Side-chain replacements in a minibinder against GspS-beta

The starting design was a helical minibinder of 92 residues that laid its fourth helix across the target, the type II secretion system pilot lipoprotein GspS-beta from Vibrio owensii. All structures and outcomes described here were computed, and remain predictions untested by measurement.

Target sequence: MARIQVISLLLLGATIQGCTAQSHYHQAITNQLAQNRSSLLIHDTQSLTGLNIIDSEVKDDTIQLTVQMPTLTESQAKTLPTSIAQAYCTQSDTLRLLNSGVRYHLSVLNQQLVPLTSFYVDSSQCP

Starting binder sequence: DSLSLIKAVMLLFLSEAGIEASEKVVKKFKKLEKKYKKNNSDDVSADEVRDAVKEYFGDNISEDLFDYIFERAIDLYVILKALNEVVKESEQ

Backbone model:
């Protein structure tokens, strides 16, 4: 009576969790690249220019950065996504990482930790 | 500015590669600092920094570890460069 439904739920759970082996392999490689890339970002930004990377996390193929820019205005925040994407695309090393499937999600906060903008950077933004 | 980026790259290499700040290391990075001061420090390229650092550390560190560390310094360079351009543009 309930045995068939339990077996069906287990099979559904397995298929939900089970991507193809090739898909899991690509995601694992991309995740490892993102983890390696993100591991240094938190340590050194605070001493540079008042730019603070206060969090760096990886989810799937995405490096999720939370960046505090204390002096950034709302007007400047509107042009920041285009400027960061352009800079990522014109540097050969970062472009190579984007082309391998890694992408970035930046959340930019002001001095009071209020969100000013958030955006993605990926290879589709590069010519 | 270019001097802050040079120091960040140096700190990253010393910390992640386990290389102590010997007299040799400090001397090499001081030469790099002088080059960027002479060349109008705001125009330093990531490739120029990479070449100087690779010249010193190339024999003491595997190429894979060198590239791993330096690629992370490039993210800082990219974000700072973009921020500086946005700030400069808004100042008119």
């Amino acid at each position: 009576m309930a045995r068939i439904q339990v077996i069906s739920l287990l099979l559904l759970g397995a298929t939900i969790q089970g991507c193809t082996a090739q898909s899991h392999y690509h995601q694992a490689i991309t995740n490892q690249l993102a983890q390696n890339r993100s591991s240094l970002l938190i340590h050194d930004t605070q001493s540079l220019t008042g730019l603070n990377i206060i969090d760096s996390e990886v989810k799937d193929d995405t490096i999720q950065l939370t960046v505090q820019m204390p002096t950034l205005t709302e007007s400047q925040a509107k042009t920041l996504p285009t400027s960061i994407a352009q800079a990522y695309c014109t540097q050969s090393d970062t472009l190579r990482l984007l082309n391998s499937g890694v992408r970035y999600h930046l959340s930019v906060l002001n001095q009071q930790l209020v969100p000013l903008t958030s955006f993605y950077v990926d290879s589709s933004q590069c010519p | 500015d270019s001097l802050s980026l040079i120091k960040a790259v140096m700190l990253l290499f010393l910390s992640e590669a386990g290389i102590e700040a010997s007299e040799k290391v400090v001397k090499k990075f001081k030469k790099l600092e002088k080059k960027y001061k002479k060349n109008n420090s705001d125009d330093v390229s990531a490739d120029e920094v990479r070449d100087a650092v690779k010249e010193y550390f190339g024999d003491n560190i595997s190429e894979d570890l060198f590239d791993y560390i330096f690629e992370r310094a490039i993210d800082l360079y990219v974000i700072l460069k973009a921020l500086n351009e946005v700030v400069k543009e808004s100042e008119q």

At one end of the interface, binder Asp75 formed a salt bridge with target Arg37 and hydrogen bonds with target Tyr88 and Tyr104. Binder Glu71 also paired with that arginine, and binder Arg50 with target Asp93. Further along, the binder's Val78, Ile79, Leu80, Ala82, Leu83 and Val86 covered a largely hydrophobic surface that included the target's Leu51, Met69, Leu80 and Ile84. Each candidate was made from the best design so far, the incumbent, and compared with it.

The first candidate put tyrosine in place of Arg50, tryptophan in place of Arg72, tyrosine in place of Ile79 and glutamine in place of Val86. Predicted affinity fell sharply, and the starting design stayed. The original side chains had met target Asp93, Leu40 and Leu51 and, in the valine's case, Gln76 and Leu80. The candidate could not be placed reliably on the target, so its contacts were unknown. A lost salt bridge and added bulk were plausible causes, but no replacement could be singled out.

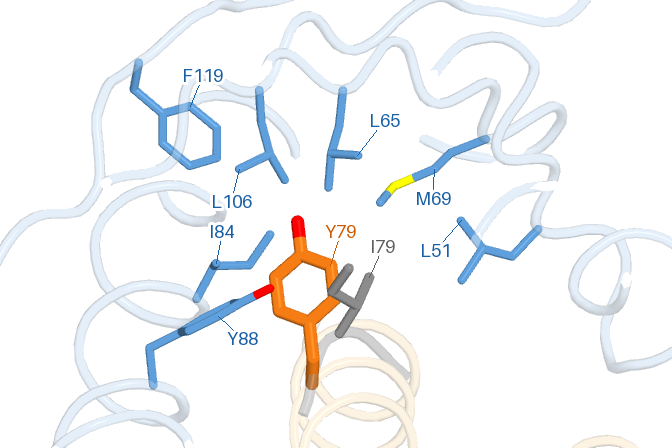
Tyrosine (orange) in place of Ile79 (gray), laid onto the earlier pose, with target residues including Leu51, Ile84 and Tyr88 in blue. In every panel, a dashed line is a polar contact in that particular model; some don't hold up in repeat predictions, and the text doesn't count them.

Lysine in place of Ala46, in the third helix, boosted predicted affinity, and this candidate became the incumbent. The alanine had only grazed target Gln91, and the lysine found no lasting partner. The binder shifted on the target, but no direct contact explained the gain.

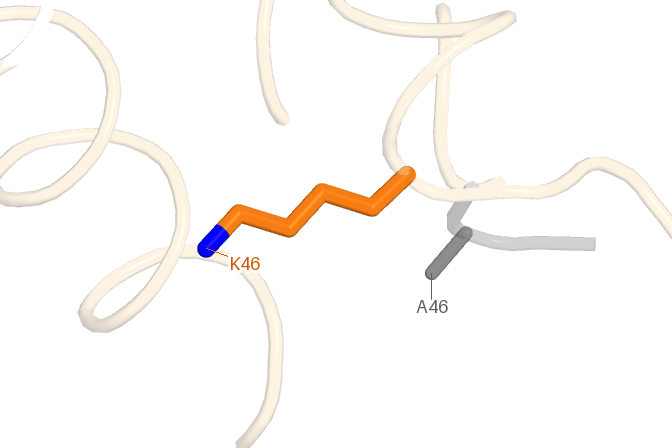
Lysine in place of Ala46, with the old binder laid onto the new pose and no target residue close enough to draw.

With threonine in place of Ile74, the modelled interface became stronger, and the replacement was kept. The isoleucine had rested against target Gln91 and Asp93, whereas the threonine at first touched only Gln91. The pose shifted, bringing binder Phe70 against target Asp93 and letting binder Asp43 hydrogen-bond to target Ser92. A smaller, more polar side chain may have suited this polar patch and allowed the helix to settle.

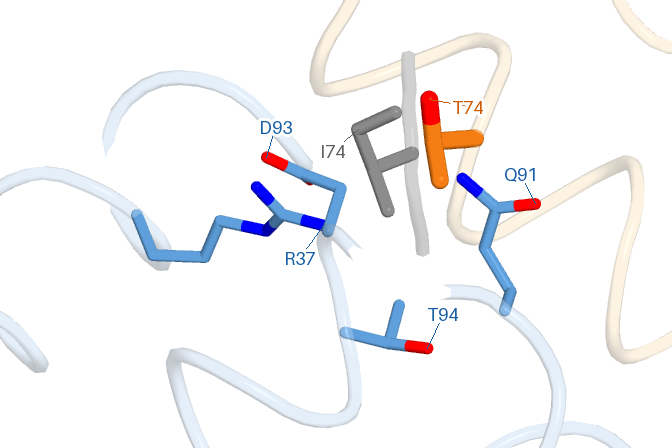
Threonine in place of Ile74, beside target Arg37, Gln91, Asp93 and Thr94.

The next candidate combined glutamate in place of Asp75, asparagine in place of Leu76, leucine in place of Ile79 and lysine in place of Glu85. Affinity was predicted to increase, and all four were carried forward. Binder Glu75 preserved the aspartate's bonds to target Arg37, Tyr88 and Tyr104. Binder Leu79 kept the isoleucine's contacts with target Leu51 and Tyr88 and also reached Ile53, Val67 and Ile84, suggesting a better fit to that hydrophobic pocket. Binder Asn76 traded contact with target Leu48 and Ile53 for a hydrogen bond to Asp44, and binder Lys85 gained one to target Gln86, although binder Asp43 lost its bonds to target Ser92. The credit belonged to the group as a whole.

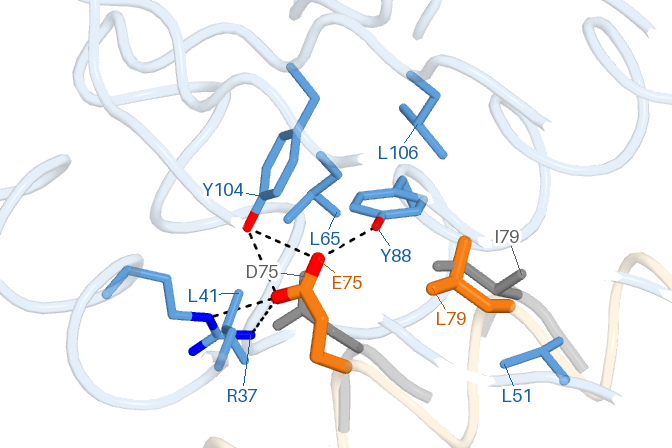
Glutamate in place of Asp75 and leucine in place of Ile79, with target residues including Arg37, Leu51, Tyr88 and Tyr104.

Leucine in place of Ala73 compromised predicted affinity and was dropped. Neither side chain held on to the target, yet binder Tyr68 left target Leu40, binder Phe70 left target Asp93, and binder Glu71 lost its salt bridge to target Arg37. The extra bulk may have disturbed the seating of this stretch of helix.

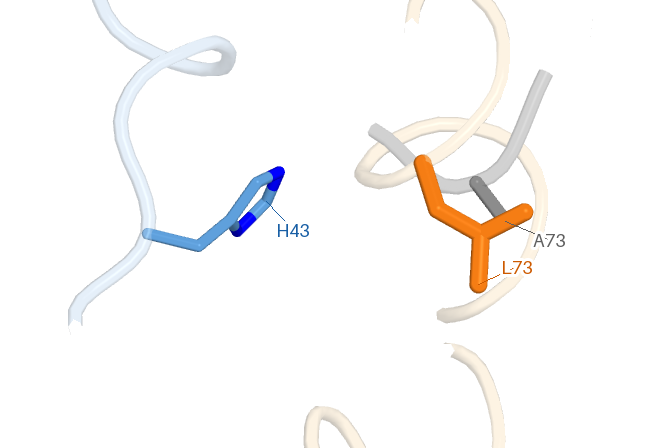
Leucine in place of Ala73, near target His43.

With lysine in place of Gly58, the modelled interface became much weaker, and the incumbent stood. This loop position had no lasting target contact in either form, but binder Phe70 and Thr74 both came away from target Asp93, and the threonine from Gln91 too. Glycine permits backbone angles that other residues resist, so the loop may have needed it to position the helices.

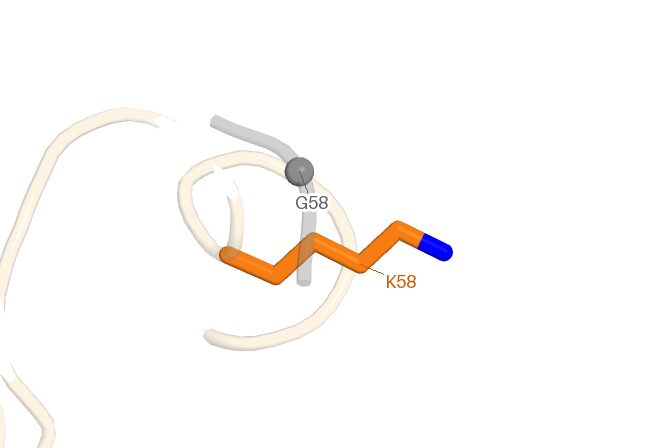
Lysine in place of Gly58, with the old binder laid onto the new pose and no target residue within drawing range.

Another candidate carried glutamine in place of Glu71, arginine in place of Glu75, tryptophan in place of Ala82 and isoleucine in place of Val86. Affinity was predicted to decrease steeply, and none was retained. No dependable pose emerged, leaving only the old contacts as clues. Both glutamates had paired with target Arg37, which an arginine would tend to repel. Binder Ala82 had sat against target Ser83 and Ile84, where tryptophan might not fit, and binder Val86 against target Gln76, Thr79 and Leu80. These effects could not be separated.

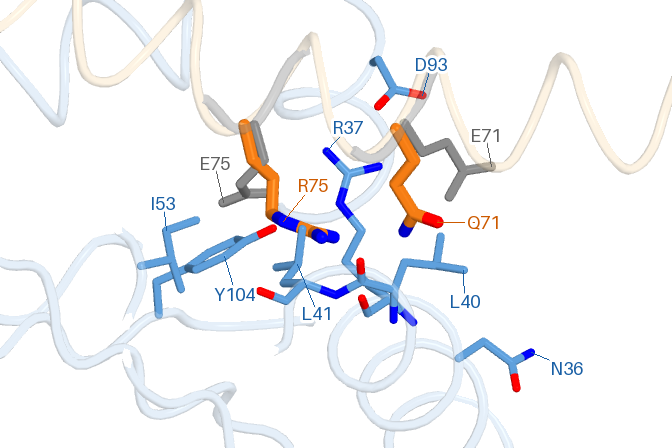
Arginine in place of Glu75 and glutamine in place of Glu71, laid onto the earlier pose near target Arg37, Leu40, Asp93 and Tyr104.

Glutamine in place of Glu75, on its own, severely compromised predicted affinity and was discarded. The amide still touched target Leu41 and hydrogen-bonded to Tyr88 and Tyr104, but lost the salt bridge to Arg37 and the close packing against those tyrosines. Binder Val78 also parted from target Thr94. Because glutamine is nearly the same size as glutamate, the comparison pointed to the negative charge as the feature that mattered.

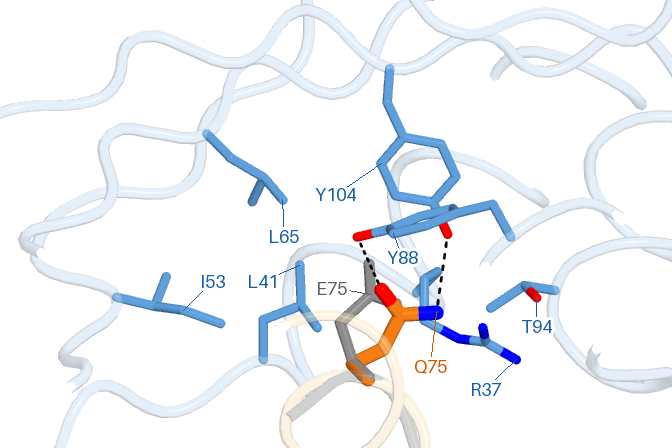
Glutamine in place of Glu75, among target residues including Arg37, Leu41, Tyr88 and Tyr104.

With phenylalanine in place of Leu79, the computed interface became weaker, so leucine stayed. The ring kept contact with target Leu51, Val67, Ile84 and Tyr88, lost Ile53, and reached Leu65 and Leu106. Touching new neighbors did not guarantee a better fit, and the pocket may have accommodated a branched side chain more easily than a larger, rigid ring.

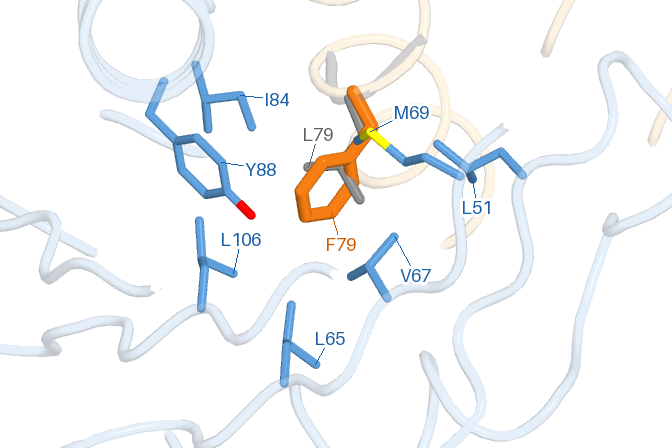
Phenylalanine in place of Leu79, among target residues including Leu51, Leu65, Val67 and Leu106.

When alanine stood in place of Thr74, predicted affinity decreased, and threonine was retained. In the incumbent it lay against target Gln91 and Asp93, which alanine only brushed. Binder Tyr68 and Phe70 lost their contacts and Glu71 its salt bridge, while the binder's first helix picked up target Ile42, Thr45 and Thr49. Since threonine had also outperformed isoleucine, the site seemed to favor a modest polar side chain that was still large enough to reach the target.

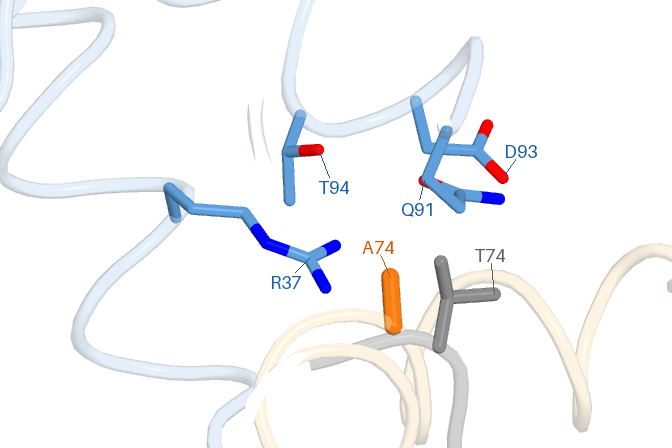
Alanine in place of Thr74, beside target Arg37, Gln91, Asp93 and Thr94.

Aspartate in place of Glu71 reduced predicted affinity and was not kept. Like the glutamate, it formed a salt bridge with target Arg37, touched Leu40 and lay near the like charge of Asp93, and it also pressed against the arginine. The contacts did not explain the loss, though a shorter side chain may have made the same pairing with poorer geometry.

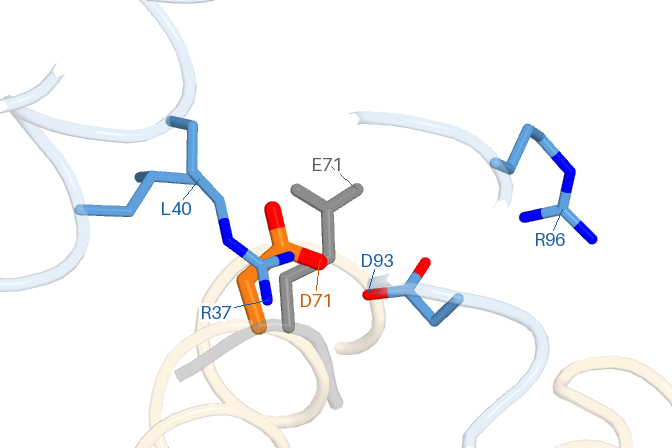
Aspartate in place of Glu71, with target Arg37, Leu40, Asp93 and Arg96.

With glutamate in place of Leu79, the modelled interface became far weaker, and the incumbent remained. The binder adopted a different pose, in which Glu79 abandoned the leucine's pocket and bonded to target Arg37, Tyr88 and Tyr104, the former partners of binder Glu75. This suggested both that burying a charge in the pocket was costly and that the arginine and tyrosines readily attracted an acidic group.

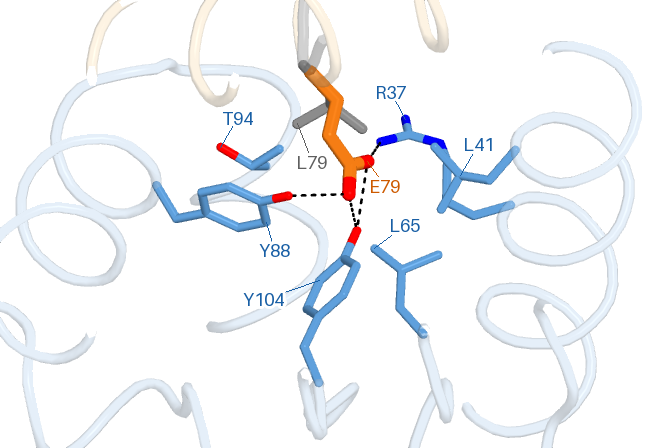
Glutamate in place of Leu79, with the old binder laid onto the new pose near target Arg37, Tyr88 and Tyr104.

A further candidate had lysine in place of Leu11, alanine in place of Leu14 and serine in place of Asp51. Affinity was expected to increase, and it became the incumbent. These positions, in the first and third helices, made no sustained contact with the target before or after. The only new contact was between binder Glu75 and target Ile53. An indirect effect through the binder's fold was possible, but the contacts gave little explanation and no replacement was tested alone.

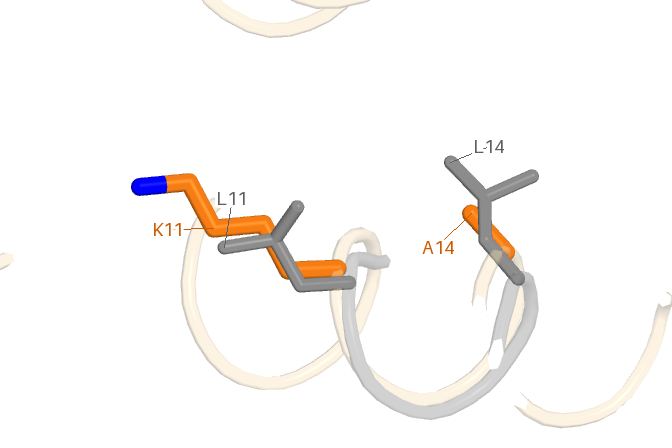
Lysine in place of Leu11 and alanine in place of Leu14, with no target residue close enough to draw.

Phenylalanine in place of Met10 lowered predicted affinity and was set aside. Neither residue engaged the target from this position in the first helix, so the contacts left the result unexplained.

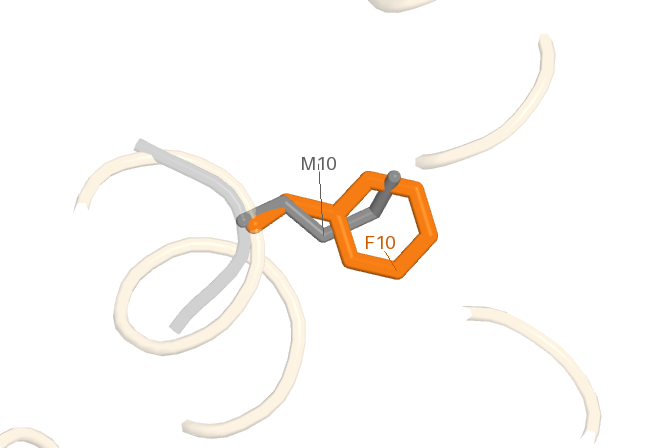
Phenylalanine in place of Met10, with no target residue within drawing range.

With valine in place of Ser2, the computed interface became much weaker, and serine stayed. Neither residue, in the loop at the start of the chain, had a stable target partner. Elsewhere, binder Leu12 gained contact with target Ile42 and the contacts around target Arg37 rearranged, while binder Phe70 left target Asp93 and binder Thr74 left target Gln91. How the replacement produced these changes was unclear.

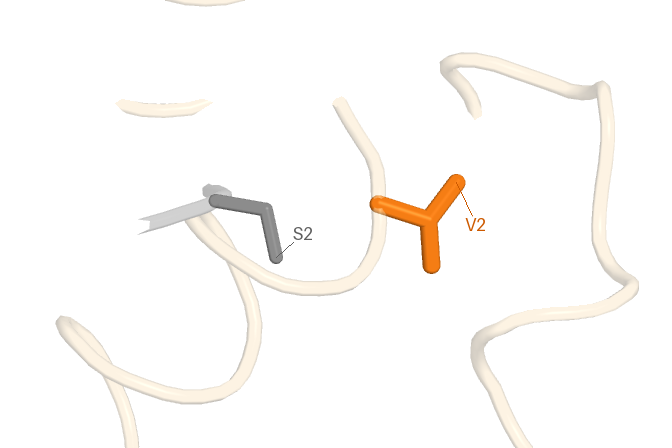
Valine in place of Ser2, with the old binder laid onto the new pose and no target residue near enough to show.

Given aspartate in place of Glu16, alanine in place of Asp43, leucine in place of Tyr77 and alanine in place of Val86, affinity was predicted to fall sharply, and the candidate was rejected. Its position on the target was too uncertain to read. Of the original residues, only binder Val86 had been firmly engaged, against target Gln76 and Leu80, while binder Asp43 and Tyr77 had skimmed the area around target Gln91. Shortening the valine may have cost hydrophobic contact, but the other replacements could also have contributed.

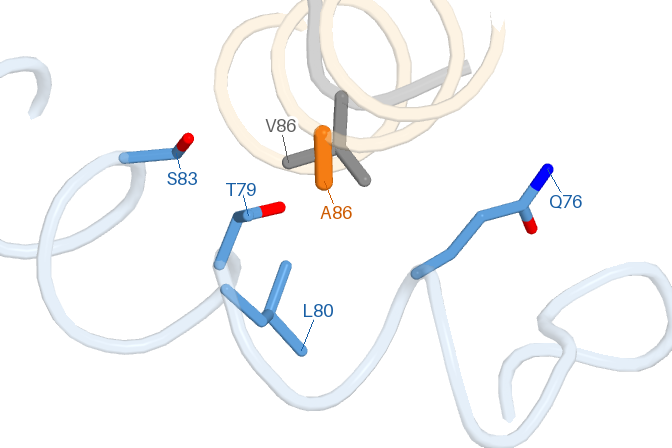
Alanine in place of Val86, with target Gln76, Thr79, Leu80 and Ser83.

The best design overall was the incumbent carrying Lys11, Ala14, Lys46, Ser51, Thr74, Glu75, Asn76, Leu79 and Lys85. It was predicted to be far better than the starting design, and its interface was modelled with confidence.

Final binder sequence: DSLSLIKAVMKLFASEAGIEASEKVVKKFKKLEKKYKKNNSDDVSKDEVRSAVKEYFGDNISEDLFDYIFERATENYVLLKALNKVVKESEQ

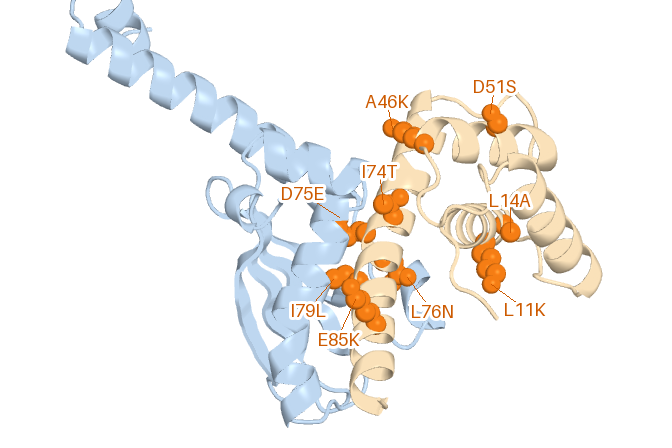
The final complex, with the target pale blue, the binder pale orange and the side chains that differ from the start as orange spheres.

For this target, the predictions favored a single binding helix with an acidic anchor beside a hydrophobic strip. The anchor was a carboxylate at binder position 75, joining target Arg37, Tyr88 and Tyr104, supported by glutamate in preference to aspartate at binder position 71. Threonine suited binder position 74, against target Gln91 and Asp93. Leucine suited binder position 79, in the pocket of target Leu51, Ile53, Val67, Ile84 and Tyr88. The binder's Val78, Leu80, Ala82, Leu83 and Val86 completed the strip, and its Lys85 and Ser90 hydrogen-bonded to target Gln86 and Gln76, though none of these was varied alone.

The predictions disfavored neutralizing binder position 75, placing an acid or an aromatic ring at 79, and shrinking 74 to alanine. They also favored leaving the binder's Ser2, Met10, Gly58 and Ala73 alone, since a bulkier replacement at each weakened modelled binding without itself engaging the target.